# Editing a nanobody against a Rhodobacterales nuclease

The target was an SNase-like nuclease from Rhodobacterales.

Target sequence: MVKNCFIIGGRHVRNLVIVLLMGWAPIAAAEDHADNPYERYTAEVIRIIDGDTLEVRVELWPGLTASYSVRVRGIDAPERRGADCEEERAWGEEARQRAERLYDPESLVRLQNVEYDVYSGRVVADVLRWRSDRWLSFADEMIERGMAVEWYPDQDNILWCDLAQATI

Starting nanobody, numbered sequentially along the chain: QVQLVESGGGLVQAGGSLRLSCAASGINFGAYAIAWYRQDPGKQRALVARIIGESVTVYDDSVKGRFTISRDNAKNTVHLQMNSLKPEDTAVYYCNARSIRNGRQYWGQGTQVTVSS

The two are predicted to dock like this:
């Protein structure tokens, strides 16, 4: 399906001189944002692995389920395993426990913008839960509780031990 | 406007106790690592105790077992319970908040603790 979209400016000009911009190449391929069948999934939480990673179960087809390790997009949390110092390890365990209280096993979540990472064999996604009257973001909930920071792969690593042990 | 206000300092005999408090306005302590520092005349400020996350604490070796840091995020306050005080604990004590996100720091004005022999 191909969709064409034209945007014509000139909100204060009554003359349609802008119409004579027909020489402006129309967008040759209308941006078609076809519905991505992998854009949104309902998943069941199996367990919280750490403050930015959980395991979920997804029903892909009637009678066909799969489990995925999901890396929550846009955050980094202190490490539990492989932590560089005891303070980071302890902080990472608090983060895991907080996430588990909010996103407890057997509860449902929505996965959005799902990407498979071939190098790690994990899924990267936005993770949301429904609460009362709105969707809550896993990433936002962890950030506001001081259990994660905003982070993307093109940024330097978070030095959790330096944050925990910072001096003047 | 960010403001940290210390209280609870004063004069106490050796072996006694004090409870320092730090109240914050303009920031939410939950997103901060909170610490108490001390300063002796002519010296740099030195870490006494830090609390990060909900309950992860770090203490200077000289105060372990005697001092306890705690936080109450609902009241936006942090406390330092100082027990078994010694004359060498005499100093000005400062509250410090360090942002987990970007490392930005805020300092209180300090409170004097004096421990007499």

All structures and binding effects here were computed rather than measured, and may be mistaken.

## 1. I52T+E54D

The I52T+E54D mutant was predicted to destabilize the complex severely. In the binder's CDR2 loop, I52 had rested against target W91 and A164, while E54 formed salt bridges with target R98 and R101. The mutant had no reliable binding model. Added polarity at 52 or shorter reach at 54 could have been responsible, and the starting design remained the current lead.

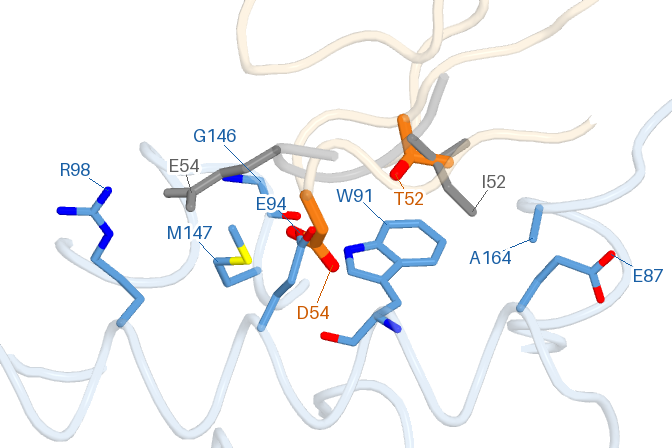
I52T+E54D overlaid on the earlier pose, with old side chains in gray, new ones in orange and target residues, including W91, E94 and R98, in blue. Throughout, dashed lines are the polar contacts of just the one model drawn; the description keeps to bonds found in a majority of the models.

## 2. I52V+E54Y

Predicted stability was essentially unchanged by I52V+E54Y, and the pair was not kept. Valine preserved the contacts with target W91 and A164. Tyrosine gave up the salt bridges but lay against target R98 and M147, keeping the backbone hydrogen bond to target E94. Its packing may have compensated for the lost charge, although contacts also rearranged along the target's C-terminal tail.

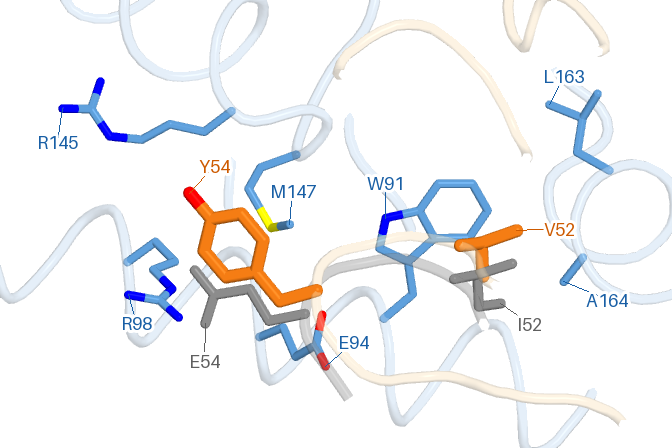
I52V+E54Y beside target W91, E94, R98, M147 and A164.

## 3. I100V

I100V, in CDR3, was expected to hurt and was discarded. Isoleucine had touched target W91, G146 and V149, whereas valine touched W91 and W160. Binder R98 also lost its hydrogen bond to the backbone of target T167. One carbon shorter, valine probably could not span the gap between W91 and the target loop carrying G146.

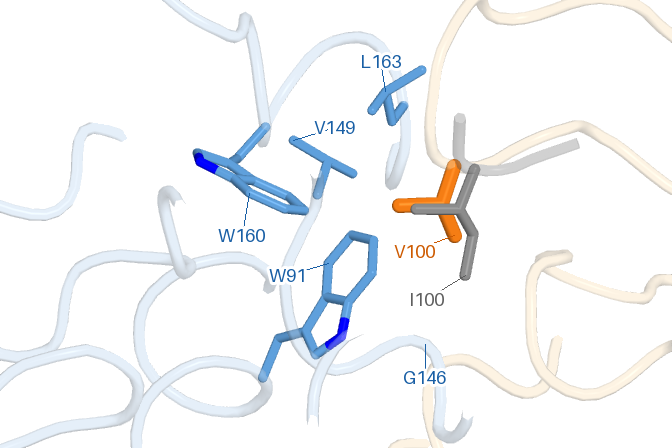
I100V among target W91, G146, V149 and W160.

## 4. R50L+E54K

Together, R50L+E54K were expected to hurt badly. Binder R50 had donated a hydrogen bond to the backbone of target A166, which a leucine side chain cannot do. Lysine put a positive charge where glutamate had paired with target R98 and R101. Either edit might explain why the mutant could not be placed with confidence, and neither was retained.

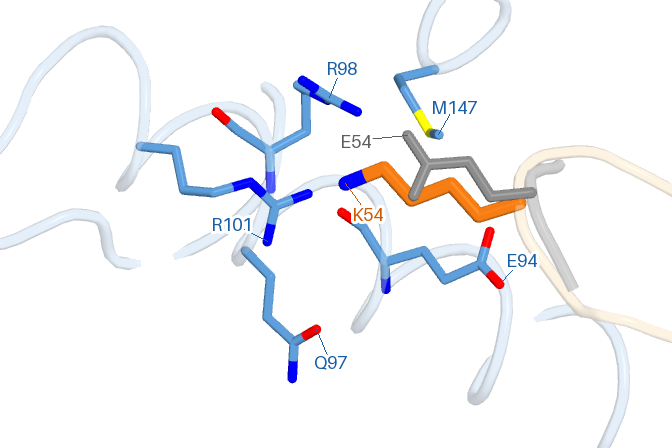
E54K superimposed on the earlier pose, near target E94, R98 and R101.

## 5. G53T

G53T was predicted to destabilize the complex greatly and was dropped. This CDR2 glycine had only grazed target W91 and E94, yet replacing it left the binding geometry uncertain. A glycine with little contact can still matter: the loop may have needed its small size or its freedom to adopt unusual backbone angles.

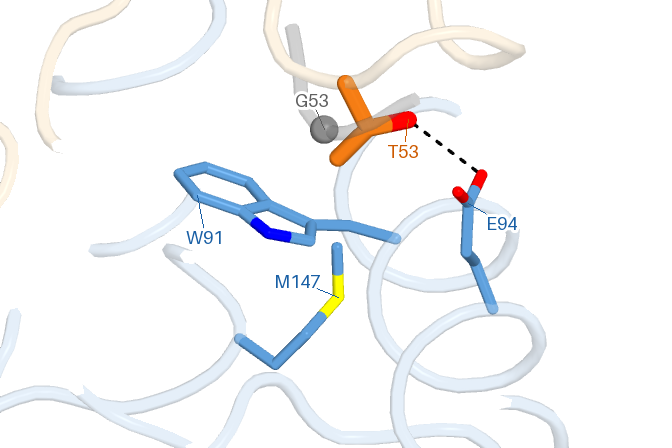
G53T facing target W91, E94 and M147.

## 6. V56T

A large predicted destabilization ruled out V56T. The CDR2 valine had nestled against A90, W91 and E94 on a target helix, and no dependable pose emerged with threonine. The two side chains have nearly the same shape, but threonine exchanges a methyl for a hydroxyl, suggesting that this patch favored a nonpolar partner.

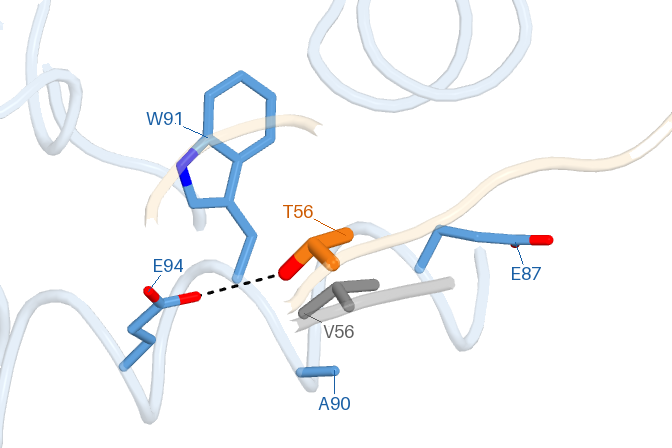
V56T alongside target E87, A90, W91 and E94.

## 7. E54N

E54N was expected to hurt considerably and was set aside. Asparagine removed the like-charge pairing with target E94, but also the charge needed for salt bridges to target R98 and R101. With no trustworthy pose, the cause was uncertain. Unlike tyrosine, asparagine may have been too small to compensate through packing.

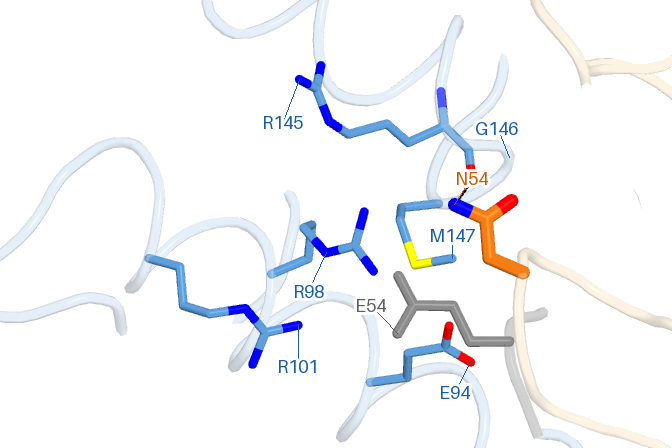
E54N with target E94, R98, R101 and M147.

## 8. I52V+Q105P

I52V+Q105P was predicted to stabilize the complex and became the current lead. Valine touched target W91 and A164 as isoleucine had, while position 105 in CDR3 made no lasting target contact before or after. Elsewhere, binder Y37 gained contact with target T167, and binder R50 with target A164. Proline may have stiffened CDR3, or valine allowed a closer fit, but neither edit was tested alone.

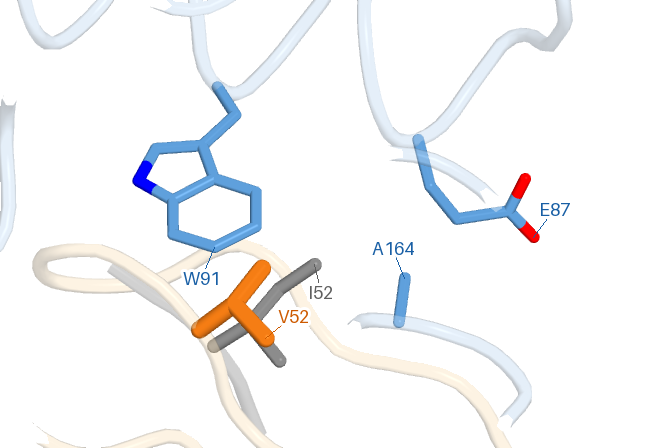
I52V near target E87, W91 and A164.

## 9. V52N+G53V

Relative to the new lead, V52N+G53V was expected to hurt severely and was rejected. The edits put a polar amide where valine had met target W91 and A164, and a branched side chain where glycine had skimmed the target. No convincing complex emerged. The earlier G53T result suggested that losing glycine could have been enough by itself.

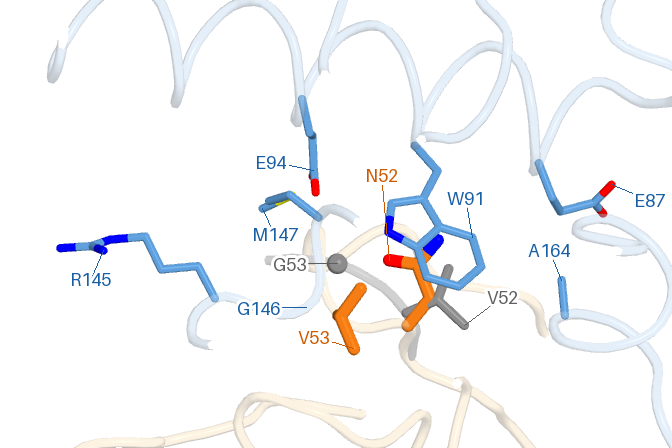
V52N+G53V laid over the earlier pose, with target W91, E94, M147 and A164.

## 10. E54P

E54P was predicted to be strongly destabilizing, so glutamate stayed. Besides its salt bridge to target R98, binder E54 had made a backbone hydrogen bond to target E94. Proline lacks a backbone NH and restricts loop shape, so it plausibly disrupted both interactions, though the mutant's pose was too uncertain to tell.

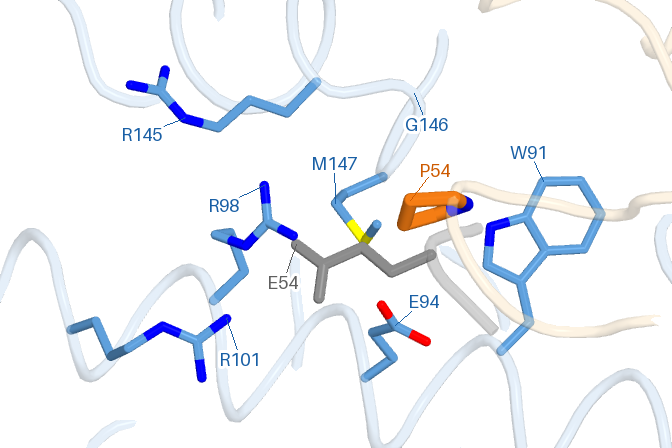
E54P next to target E94, R98 and M147.

## 11. E54P+V58L

The combination E54P+V58L was also expected to hurt greatly and was not adopted. Binder V58 had leaned on target E87, but the new contacts could not be modelled reliably. Leucine did not rescue the proline edit, and its own effect remained unknown.

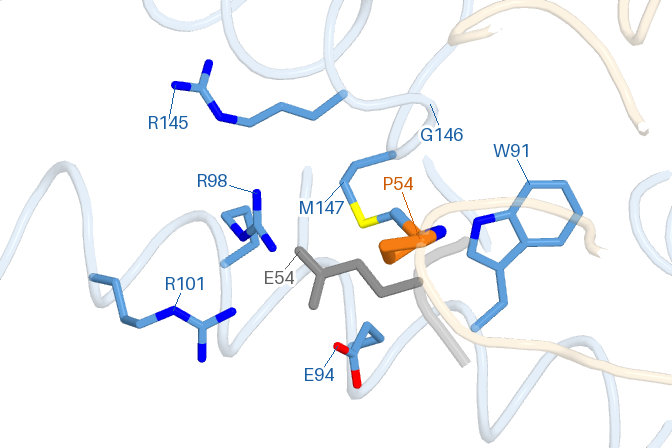
The E54P edit of the double mutant, near target W91, E94 and R98.

## 12. I100L

I100L was expected to help, and it joined the current lead. Isoleucine had contacted target W91, G146, V149 and W160; leucine kept W91 and G146 and exchanged the others for L163. Binder Y37 lost its contact with target T167. Since leucine and isoleucine are the same size, the benefit probably came from moving the branch point farther from the backbone.

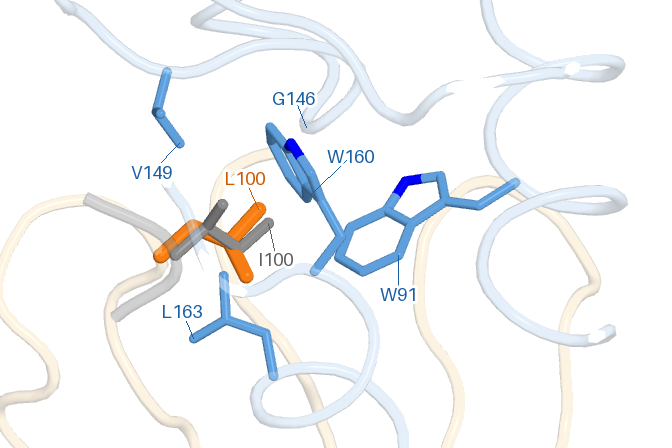
I100L amid target W91, G146, V149, W160 and L163.

## 13. R101K

R101K was expected neither to help nor to hurt, and arginine was retained. Both CDR3 side chains formed a salt bridge with target E150, although lysine lost the accompanying packing. Positive charge appeared to matter more here than the shape of the group carrying it.

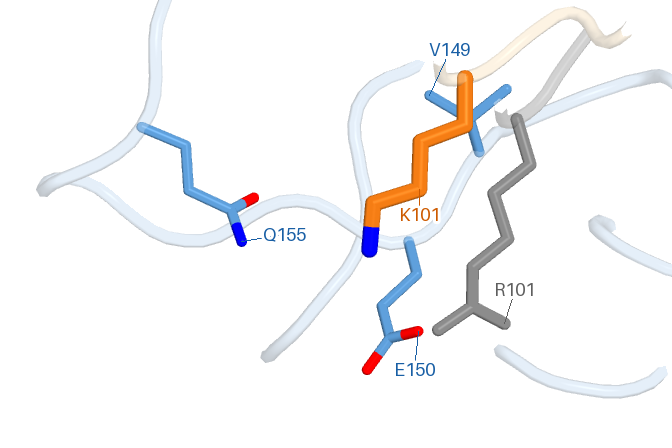
R101K beside target V149, E150 and Q155.

## 14. N28R+V52Q

N28R+V52Q was predicted to destabilize the complex sharply and was abandoned. In CDR1, arginine lost the hydrogen bond that N28 had made to the backbone of target E144. Glutamine still touched target W91 but no longer A164. The binder also shifted, breaking the backbone hydrogen bond between its G30 and target G146. Either longer side chain could have displaced it.

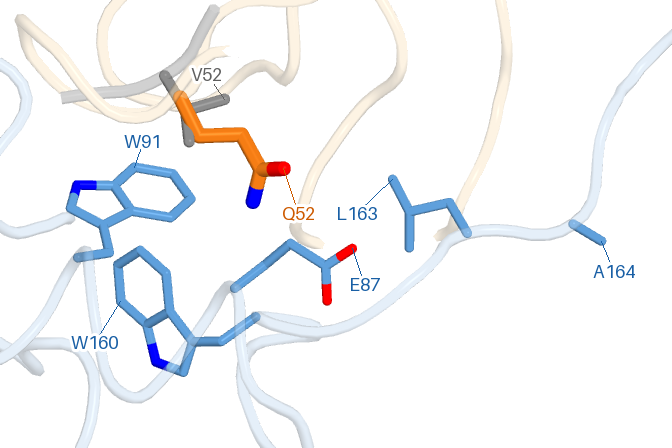
V52Q with target E87, W91, L163 and A164.

## 15. A33Y+G53S

A33Y+G53S was expected to hurt a great deal, leaving the current lead unchanged. Binder A33 had just brushed target L163, and binder G53 had lain near target W91, E94, G146 and M147. Enlarging these small residues may have crowded the interface, but there was no credible pose to confirm it.

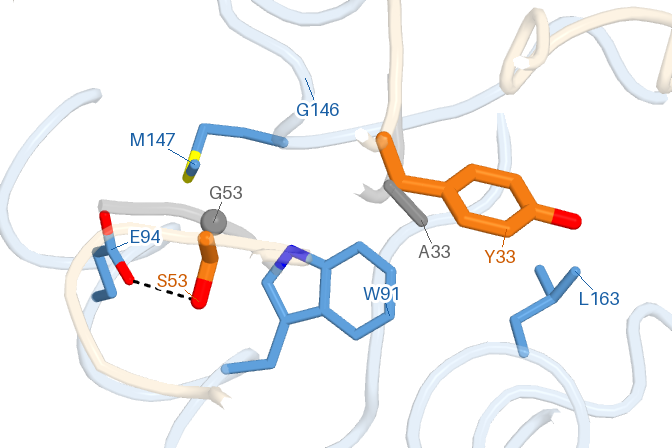
A33Y+G53S near target W91, E94, M147 and L163.

## 16. V56I

V56I made little difference to predicted stability and was not carried forward. Isoleucine kept valine's contacts with target E87, A90 and W91 and added E94. Set against V56T, this suggested that the site tolerated extra hydrocarbon much more readily than a hydroxyl.

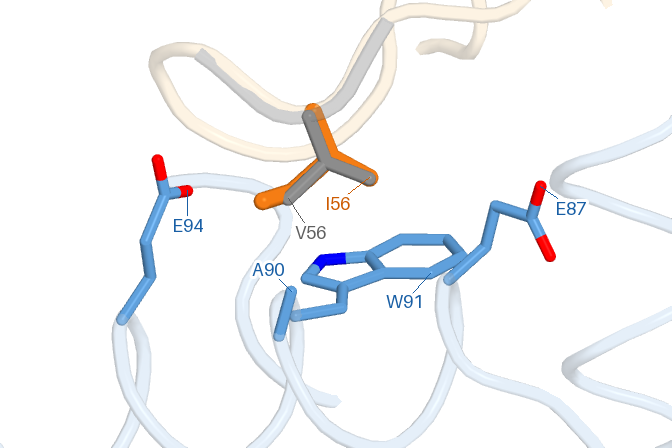
V56I against target E87, A90, W91 and E94.

## 17. G30K+R98F

Severe destabilization was predicted for G30K+R98F, and both edits were dropped. Binder G30 had formed a backbone hydrogen bond with target G146, while binder R98 had no persistent target contact in the current lead. The mutant's placement was unresolved. Lysine may have distorted CDR1, or phenylalanine may have altered CDR3; the contacts could not distinguish these explanations.

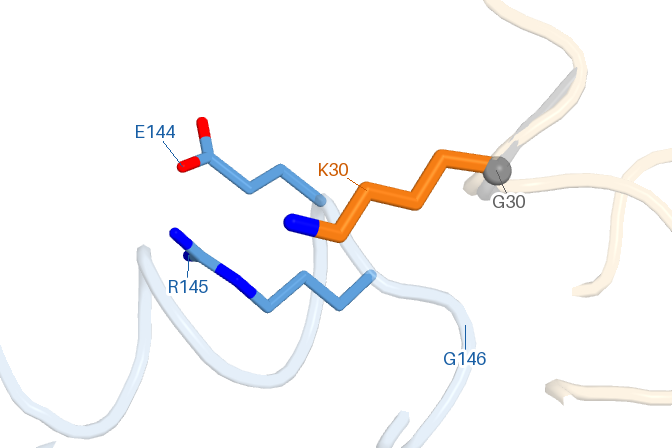
G30K mapped onto the earlier pose, beside target E144, R145 and G146.

## 18. R50S

R50S was predicted to stabilize the complex and was kept. Arginine had lain against target A164 and A166, hydrogen bonding to the A166 backbone. Serine bonded to the A164 backbone instead, and binder Y37 took over the bond to A166. Binder A31 gained packing against target I143 and a backbone hydrogen bond with target E144.

In exchange, binder N28 lost its bond to target E144, and binder L100 left target W91 and L163. The smaller side chain apparently let the whole interface settle differently.

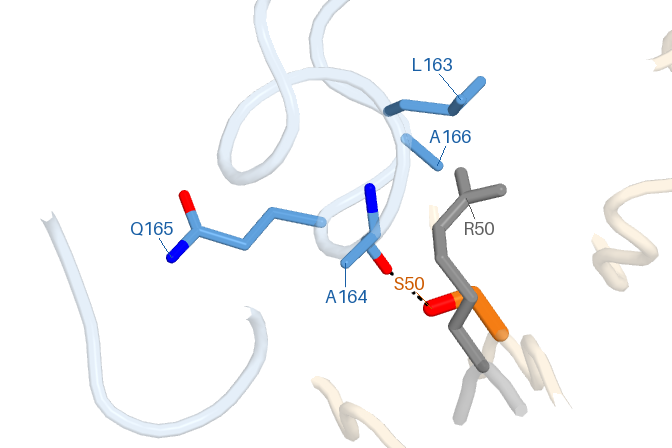
R50S alongside target L163, A164, Q165 and A166.

## The final design and what the target favored

The best design carried R50S+I52V+I100L+Q105P and was predicted to form a far more stable complex than the starting nanobody.

Final sequence: QVQLVESGGGLVQAGGSLRLSCAASGINFGAYAIAWYRQDPGKQRALVASIVGESVTVYDDSVKGRFTISRDNAKNTVHLQMNSLKPEDTAVYYCNARSLRNGRPYWGQGTQVTVSS

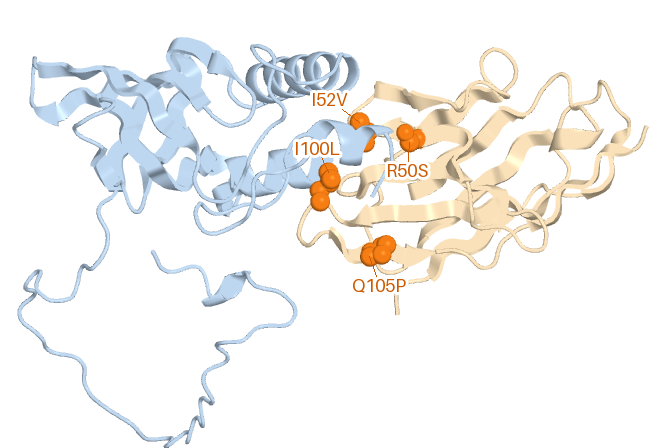
The whole final complex, with the target in pale blue, the binder in pale orange and side chains that differ from the start as orange spheres.

The predictions favored a compact CDR2 with nonpolar side chains around target W91: valine at binder position 52, glycine at 53, and valine or isoleucine at 56. Glutamate suited position 54, pairing with target R98 while its backbone bonded to target E94; tyrosine was tolerated there alongside I52V. At position 50, a small hydrogen-bonding serine was preferred to arginine.

Along the target stretch from I143 to E150, the models favored backbone hydrogen bonds from binder G30 and A31, leucine at binder position 100, and a positive charge at 101 to meet E150. Proline at 105 accompanied an improvement, but its own contribution was unresolved.

The predictions argued against replacing binder G53, putting threonine at 56, using asparagine or proline at 54, or shortening 100 to valine. Polar residues at 52 and larger ones at 28, 30 and 33 also appeared unfavorable, although these were tested only alongside other edits.